Client: The target is a DUF2591 domain-containing protein from Acinetobacter: MKVSELSFEQLPSILAIAMKVKTTPVIDWELCGKLVEKEKISIVRSYSRWNAFYVGPRSDSREAEQVGDNAIEAVVKCFIEKKLGNEI

The starting antibody Fv is: VH: EVQLVQSGAEVKKPGASVKVSCKASGYDSLVYAIHWVRQAPGQGLEWIGGIIPILGITYYRRKFQGRVTMTADTSTSTVYMELSSLRSEDTAVYYCARIGFSEYHKKNHLGYWGQGTLVTVSS VL: DVQVTQSPSSLSASVGDRVTITCRSSQSLSESNGDIDYSWYLHKPGKAPQLLIYDLSIRASGVPDRFSGSGSGTDFTLTISSLQPEDFATYYCLQRSSSSVTFGQGTKVEIK

This is the structural model for those sequences.
């Protein structure tokens, strides 16, 4: 299963593994903000969607890029892909 | 380093069931798919199915649909494959394996196989 | 279901020989659009299979340079440039999606 295919309801348990924590995290803006700050995740509003990614070796390259209907989903999926890979 | 440790050899009669366990080590061991592959004597490798342990999502090869059940116990980091209505042609070495691929964690979950479990079905 | 046909089923070779093993997919490699993973395994009796090549052409960690993978059209190929004594084994190709895994029939490489 690709990370991009995960439903929002599937994210908390996988995110806990990616964060190396024992308790299932609450996915909200506070968590999202902590991830963005700690990980240096970039967020871009596309025409109809949100993109989250890591800046690659070249300044215009993107790693672990994920798309979501909202920024929180994009950031969480981006972080999961970075830590666990793009396929579960 | 990921390790997959399987339960011991089993001898079964036709019509019985067998349940083979596979314990995965490693912090992220429950997030990636665990596959079951068998090799009958003189035959090639044959995929049976797979499970994503943390989600409980299963995929079965059509040939085994209805005879195979895969489950996971996340508290013990163990997955199980149960094969029912055993026949002599089910005699094989059964492997659990990490066959899934991740671009960022290639070393962590590619090419890791259990030691194999011999299941002998004899009448 | 996607099918994979591996050839040859067996071959005899000497140390130093170049060996080529081919798998043909029922689906074009370009049609996979990156959703299909193509890999090669080595299997010796009494041991678990060993990954050699993944993602069509990438060598797994610790795999010697003499092993290489390639593919085009419907075919993907394992090449051993100079066969060594430890390379006598059975080789399997594998084609994988997120929901299914298909092995080739195997190629037994025997000493001549």
């Amino acid at each position: 299963m690709k990370v991009s295919e995960l439903s929002f309801e599937q994210l908390p348990s996988i995110l806990a593994i990616a964060m190396k924590v024992k308790t299932t995290p609450v996915i909200d803006w506070e968590l999202c903000g902590k991830l963005v700050e700690k990980e240096k995740i970039s967020i871009v509003r596309s025409y109809s969607r949100w993109n989250a990614f890591y800046v690659g070796p070249r300044s215009d390259s993107r790693e672990a890029e994920q798309v979501g209907d909202n920024a929180i989903e994009a950031v969480v999926k981006c972080f999961i892909e970075k830590k666990l890979g793009n396929e579960i | 380093e990921v390790q997959l440790v399987q339960s011991g050899a089993e001898v079964k009669k036709p019509g019985a069931s067998v349940k083979v366990s596979c314990k995965a080590s490693g912090y992220d061991s429950l997030v990636y798919a665990i596959h079951w592959v068998r090799q009958a004597p003189g035959q090639g490798l044959e995929w049976i199915g797979g499970i994503i342990p943390i989600l409980g999502i299963t995929y079965y090869r059509r040939k085994f649909q209805g005879r195979v059940t895969m489950t996971a116990d996340t508290s013990t980091s163990t997955v199980y494959m149960e094969l029912s209505s055993l026949r002599s042609e089910d005699t094989a070495v059964y492997y659990c394996a990490r066959i899934g691929f991740s671009e960022y964690h290639k070393k962590n979950h590619l090419g890791y196989w259990g030691q194999g479990t011999l299941v002998t079905v004899s009448s | 279901d996607v099918q994979v046909t591996q050839s040859p089923s067996s071959l005899s070779a000497s140390v130093g020989d170049r060996v080529t093993i081919t798998c043909r997919s029922s689906q074009s490699l370009s049609e996979s659009n990156g959703d299909i993973d193509y890999s090669w395994y080595l299997h010796k009796p009494g041991k678990a299979p060993q990954l050699l090549i993944y993602d069509l052409s990438i060598r797994a960690s610790g795999v010697p340079d003499r092993f290489s993978g390639s593919g085009s059209g419907t075919d993907f190929t394992l090449t051993i440039s100079s066969l060594q004594p430890e390379d006598f084994a059975t080789y399997y190709c594998l084609q994988r999606s997120s929901s299914s895994v298909t092995f080739g029939q195997g190629t037994k490489v025997e000493i001549k």

How does it sit?

Consultant: Every structure and outcome here is computed, not measured. HC and LC mark the antibody's heavy and light chains, each numbered sequentially.

HC Tyr27, Val31, Ile54 and Leu55 cover a largely hydrophobic helical patch around target Ile14 and Ile17. HC Tyr32 holds target Leu84, HC Ile52 and Ile57 meet target Met1, and HC Tyr104 reaches target Ala64 and Glu81. LC Arg96 forms a salt bridge with target Glu87.

Client: HC Ile52, in CDR-H2, rests against target Met1. What about mutating it to Leu?

Consultant: That is predicted to be neutral, so the start remains our baseline. Leu touches target Ile88 instead, perhaps trading one hydrophobic contact for another.

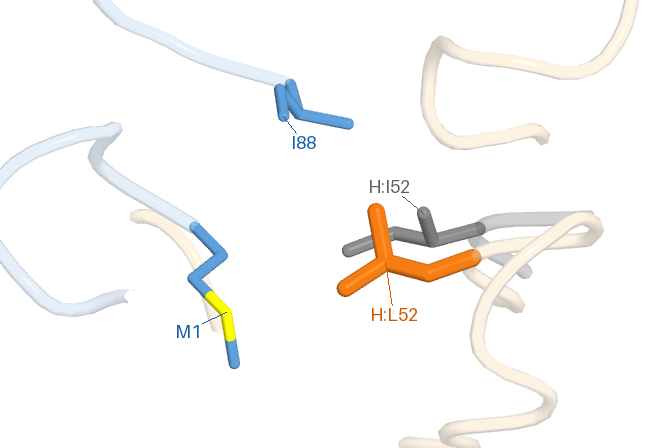
HC Ile52 to Leu near target Met1 and Ile88, with the old side chain gray, the new one orange and target residues blue. Each close-up shows one of several predicted models, with close polar atoms joined by dashes; the text counts only contacts that most of the models share.

Client: And HC Glu103 to Lys, in CDR-H3? The Glu touches target Asn86 and lies near the like-charged target Glu81.

Consultant: The mutant ranks level with the baseline. Lys only grazes Asn86, so lost packing may offset any relief from repulsion.

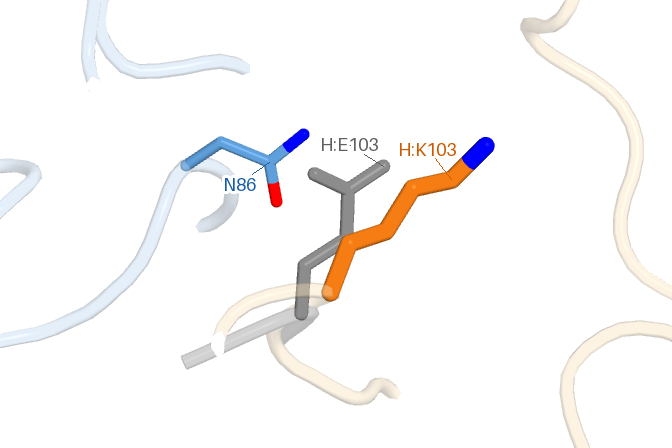
HC Glu103 to Lys beside target Asn86.

Client: What about HC Leu30 to Ile, in CDR-H1? The Leu has no steady target contact.

Consultant: It ranks higher and becomes the baseline. Ile reaches target Ile17, and HC Glu103 no longer sits by target Glu81 and Asn86, though LC Asp35 approaches the like-charged target Glu5. The hydrophobic contact may help, but need not be the whole explanation.

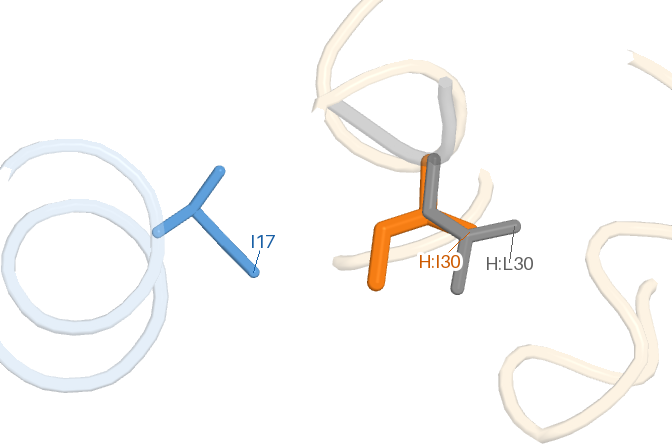
HC Leu30 to Ile beside target Ile17.

Client: Suppose we pair HC Ile30 to Trp with HC Tyr59 to Gly. The Ile meets target Ile17, while the Tyr, in CDR-H2, brushes target Met1.

Consultant: The pair is computed to be unfavorable. Neither new residue keeps a steady contact. Trp may fit poorly, or Gly may loosen its loop.

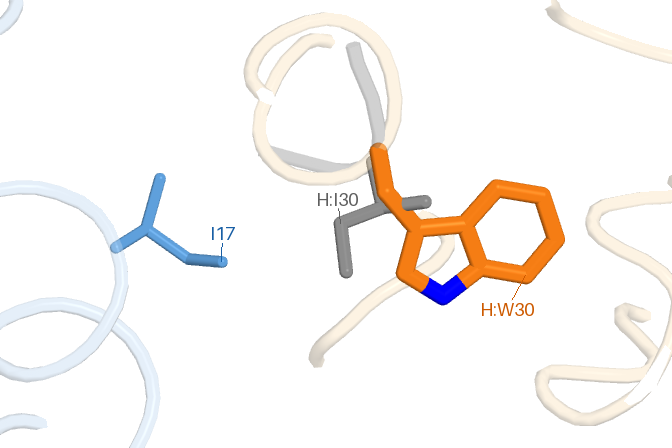
HC Ile30 to Trp beside target Ile17.

Client: How about HC Ile30 to Thr with LC Arg96 to Leu, in CDR-L3? Their current partners are target Ile17 and Glu87, respectively.

Consultant: That is predicted to be severely damaging, and no reliable pose emerges. Leu cannot form the salt bridge, a plausible cause, although Thr could contribute.

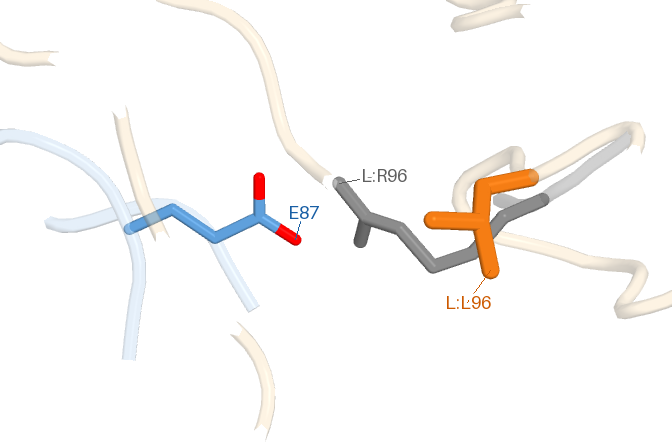
LC Arg96 to Leu near target Glu87, with the mutant laid onto the baseline's pose.

Client: And HC Ile30 to Met alone, at the contact with target Ile17?

Consultant: It is predicted to be tolerated, and the baseline stays. Met makes no steady contact, so the contacts don't explain why it matches Ile when Leu does not.

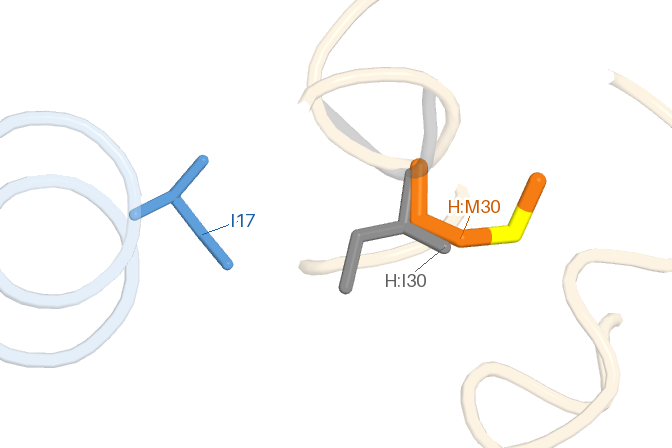
HC Ile30 to Met beside target Ile17.

Client: In CDR-H1, what about HC Tyr27 to Phe plus HC Tyr32 to Asn? Tyr27 lies against target Ile17 and Lys20, while Tyr32 touches target Leu84 and hydrogen-bonds to its backbone.

Consultant: This mutant ranks far lower and cannot be placed confidently on the target. The short Asn is the more drastic change and the likelier cause, but it isn't isolated.

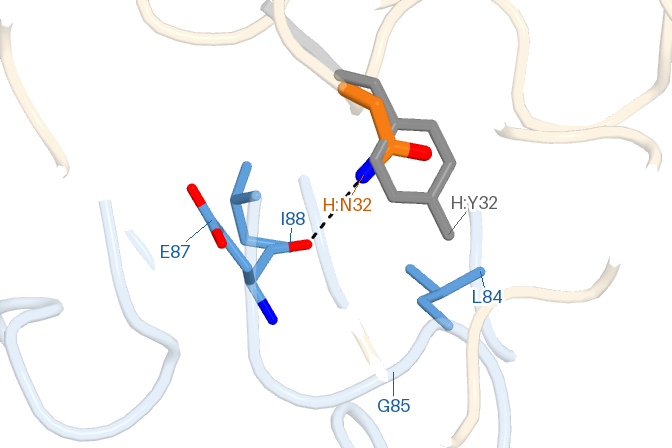
HC Tyr32 to Asn with target Leu84, Gly85, Glu87 and Ile88.

Client: HC Ile54, in CDR-H2, sits on target Ser13 and Ile14. What if it goes to Ala?

Consultant: The mutation is predicted to be deleterious. Ala only skims those residues and target Ile17, probably being too small to cover the helix.

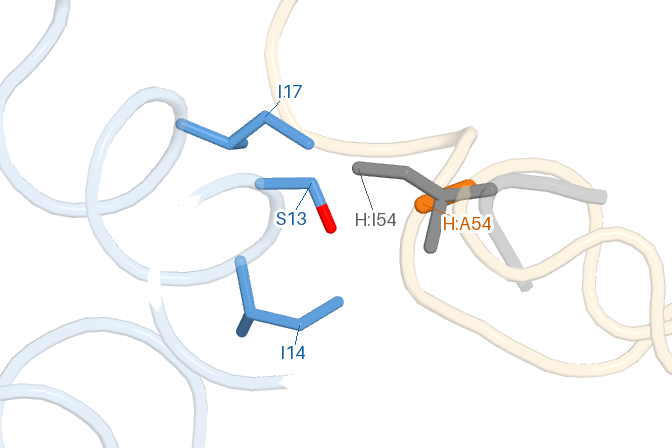
HC Ile54 to Ala with target Ser13, Ile14 and Ile17.

Client: Back at the contact with target Ile17, how does HC Ile30 to Thr fare alone?

Consultant: It ranks lower. Thr hardly reaches Ile17. It branches like Ile but is smaller and polar, which likely suits this hydrophobic neighborhood less well.

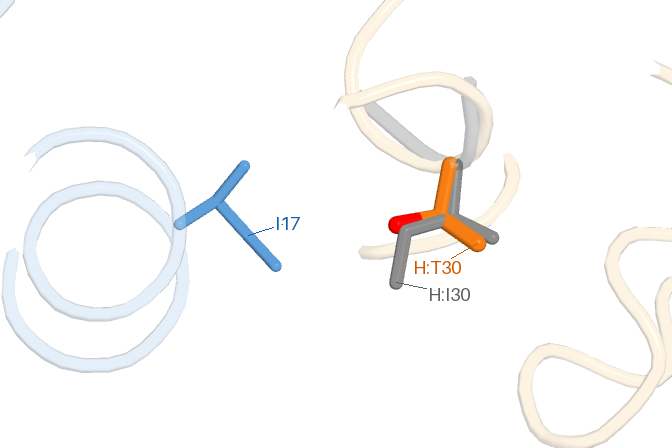
HC Ile30 to Thr beside target Ile17.

Client: What about HC Tyr32 to Asn with HC Phe101 to Ile? The Tyr holds target Leu84, and the Phe, in CDR-H3, brushes target Asn86 and Glu87.

Consultant: Together they are computed to be strongly unfavorable. Asn hydrogen-bonds to the Glu87 backbone instead, Ile grazes Glu87, and HC Tyr27 loses target Ile17. Both mutants carrying Asn32 fall far, suggesting that the hold on Leu84 matters, though each has a second mutation.

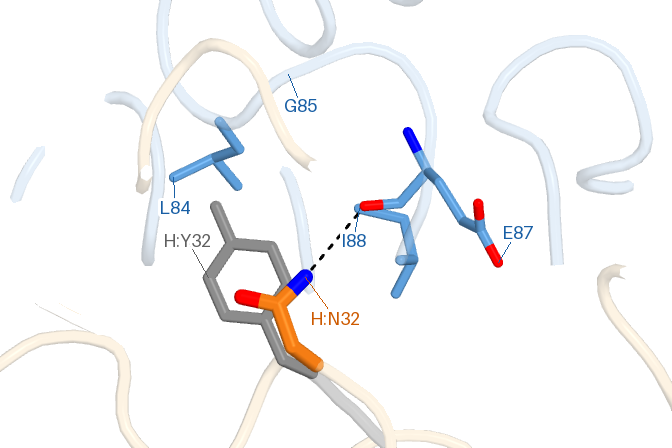
HC Tyr32 to Asn near target Leu84, Gly85, Glu87 and Ile88.

Client: And HC Tyr27 to Ser with HC Leu55 to Phe? The Tyr meets target Ile17 and Lys20, and the Leu, in CDR-H2, meets target Gln10 and Ile14.

Consultant: The combination is predicted to be neutral and isn't kept. The pose shifts, with Ser scarcely touching Ile17, while Phe keeps Leu's partners and adds target Leu6. New CDR-H3 contacts may help balance the lost packing.

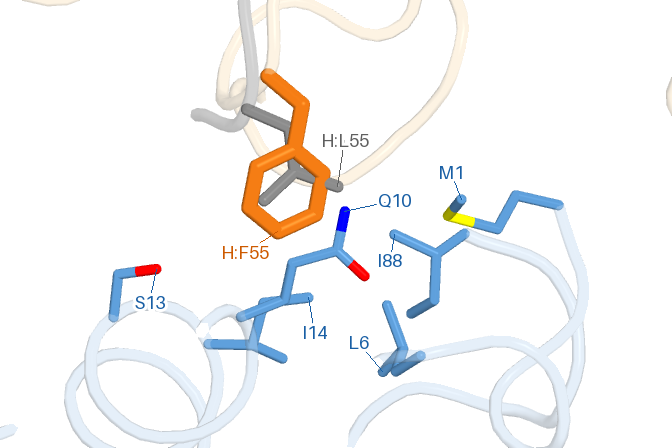
HC Leu55 to Phe among target Met1, Leu6, Gln10, Ser13, Ile14 and Ile88.

Client: What does LC Arg96 to Ile do by itself, at the salt bridge to target Glu87?

Consultant: It is predicted to be highly deleterious, leaving no dependable pose. As a single mutation, it points directly to Arg96, probably because a hydrophobic side chain leaves the Glu87 carboxylate without its charged partner.

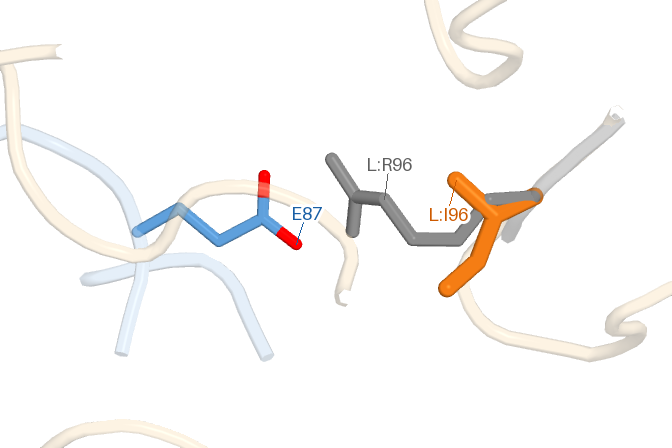
LC Arg96 to Ile near target Glu87, with the mutant laid onto the baseline's pose.

Client: Nearby, LC Ser98 lightly touches target Met1 and Glu5. What if it goes to Met?

Consultant: The ranking is about unchanged, so Ser stays. Met lies against target Met1, Lys2 and Glu87, but the extra contacts bring no predicted gain.

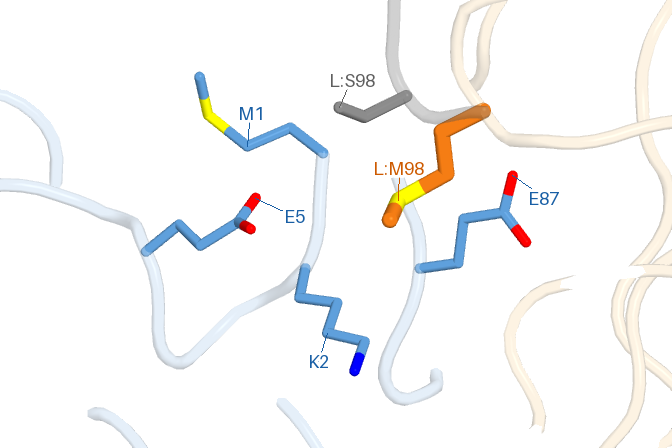
LC Ser98 to Met with target Met1, Lys2, Glu5 and Glu87.

Client: How about HC Tyr27 to Ser with HC Lys106 to Arg? The Tyr rests on target Ile17 and Lys20, while the Lys, in CDR-H3, has no steady partner.

Consultant: This is predicted to be advantageous, and both mutations enter the baseline. In a shifted pose, Ser just brushes Ile17, while Arg hydrogen-bonds to the backbones of target Glu81 and Lys82 and leans on Lys82. HC Ile52, Ile99 and Phe101 gain contacts with target Ile88, Glu87 and Leu84, respectively. Arg's guanidinium can reach several carbonyls at once, which may help, but neither mutation earns the credit alone.

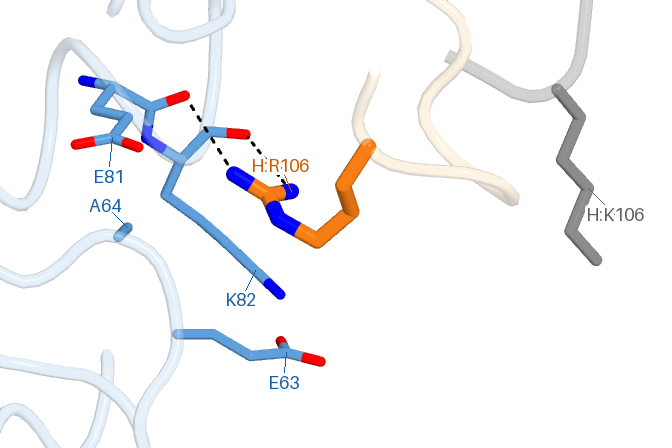
HC Lys106 to Arg near target Glu63, Ala64, Glu81 and Lys82, with the old binder laid onto the new pose.

Client: And HC Ile99 to Thr with LC Ser98 to Lys? They now touch target Glu87 and Met1, respectively.

Consultant: The mutant ranks lower. Lys forms a salt bridge with target Glu5, while Thr nearly loses Glu87. The bridge may not repay the packing given up at these positions.

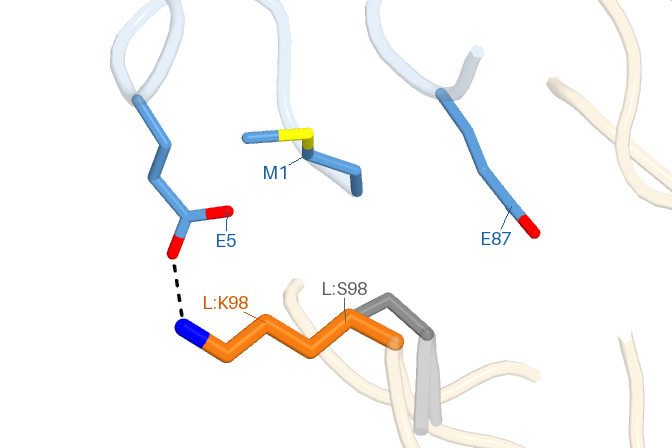
LC Ser98 to Lys with target Met1, Glu5 and Glu87.

Client: HC Ile52 now contacts target Met1 and Ile88. What about mutating it to Thr?

Consultant: That is predicted to be beneficial and joins the baseline. Thr keeps only Ile88, while LC Ser98 gains target Glu87. A smaller side chain may let the interface settle, though the contacts give no clear reason.

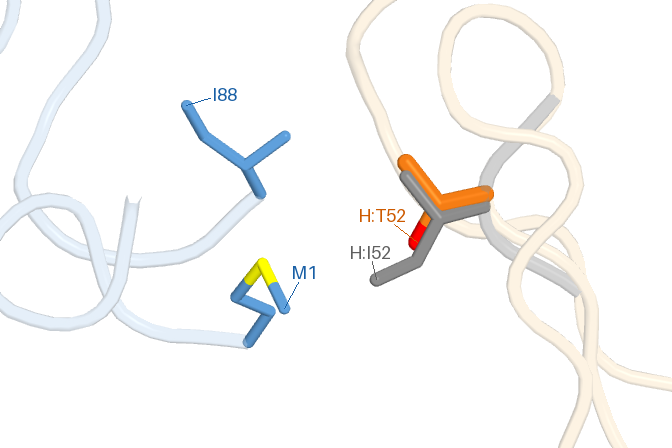
HC Ile52 to Thr near target Met1 and Ile88.

Client: Which design is best overall?

Consultant: The one carrying HC Tyr27 to Ser, Leu30 to Ile, Ile52 to Thr and Lys106 to Arg. It ranks far higher than the start, with a confidently predicted interface.

Its sequence is: VH: EVQLVQSGAEVKKPGASVKVSCKASGSDSIVYAIHWVRQAPGQGLEWIGGITPILGITYYRRKFQGRVTMTADTSTSTVYMELSSLRSEDTAVYYCARIGFSEYHRKNHLGYWGQGTLVTVSS VL: DVQVTQSPSSLSASVGDRVTITCRSSQSLSESNGDIDYSWYLHKPGKAPQLLIYDLSIRASGVPDRFSGSGSGTDFTLTISSLQPEDFATYYCLQRSSSSVTFGQGTKVEIK

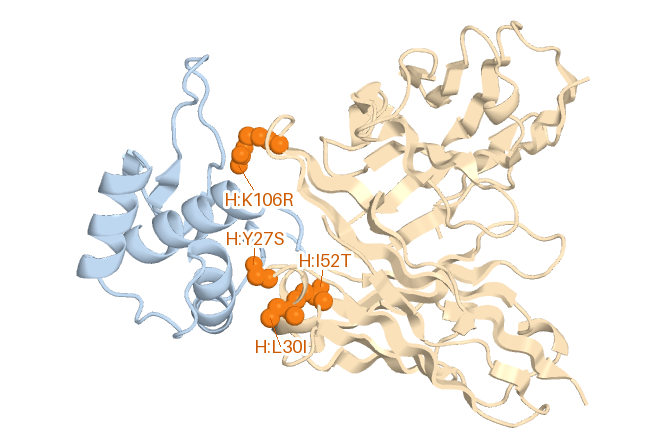
The whole final complex, with the target pale blue, the binder pale orange and side chains differing from the start as orange spheres.

Client: So what does this target want from a binder?

Consultant: The predictions favor Arg at LC 96 to pair with target Glu87, and hydrophobic side chains at HC 30, 31, 54 and 55 over the helix bearing target Ile14 and Ile17. At HC 52, they prefer the smaller Thr beside target Ile88.

On evidence from paired mutations only, they also favor Tyr at HC 32 against target Leu84, Ile at HC 99 against target Glu87, and Arg at HC 106 bonding to the backbone of target Glu81 and Lys82, alongside Ser at HC 27.

They argue against a hydrophobic replacement for LC Arg96, Ala at HC 54, Thr at HC 30 and probably Asn at HC 32. Extra contacts alone, as with Met at LC 98, need not improve predicted binding.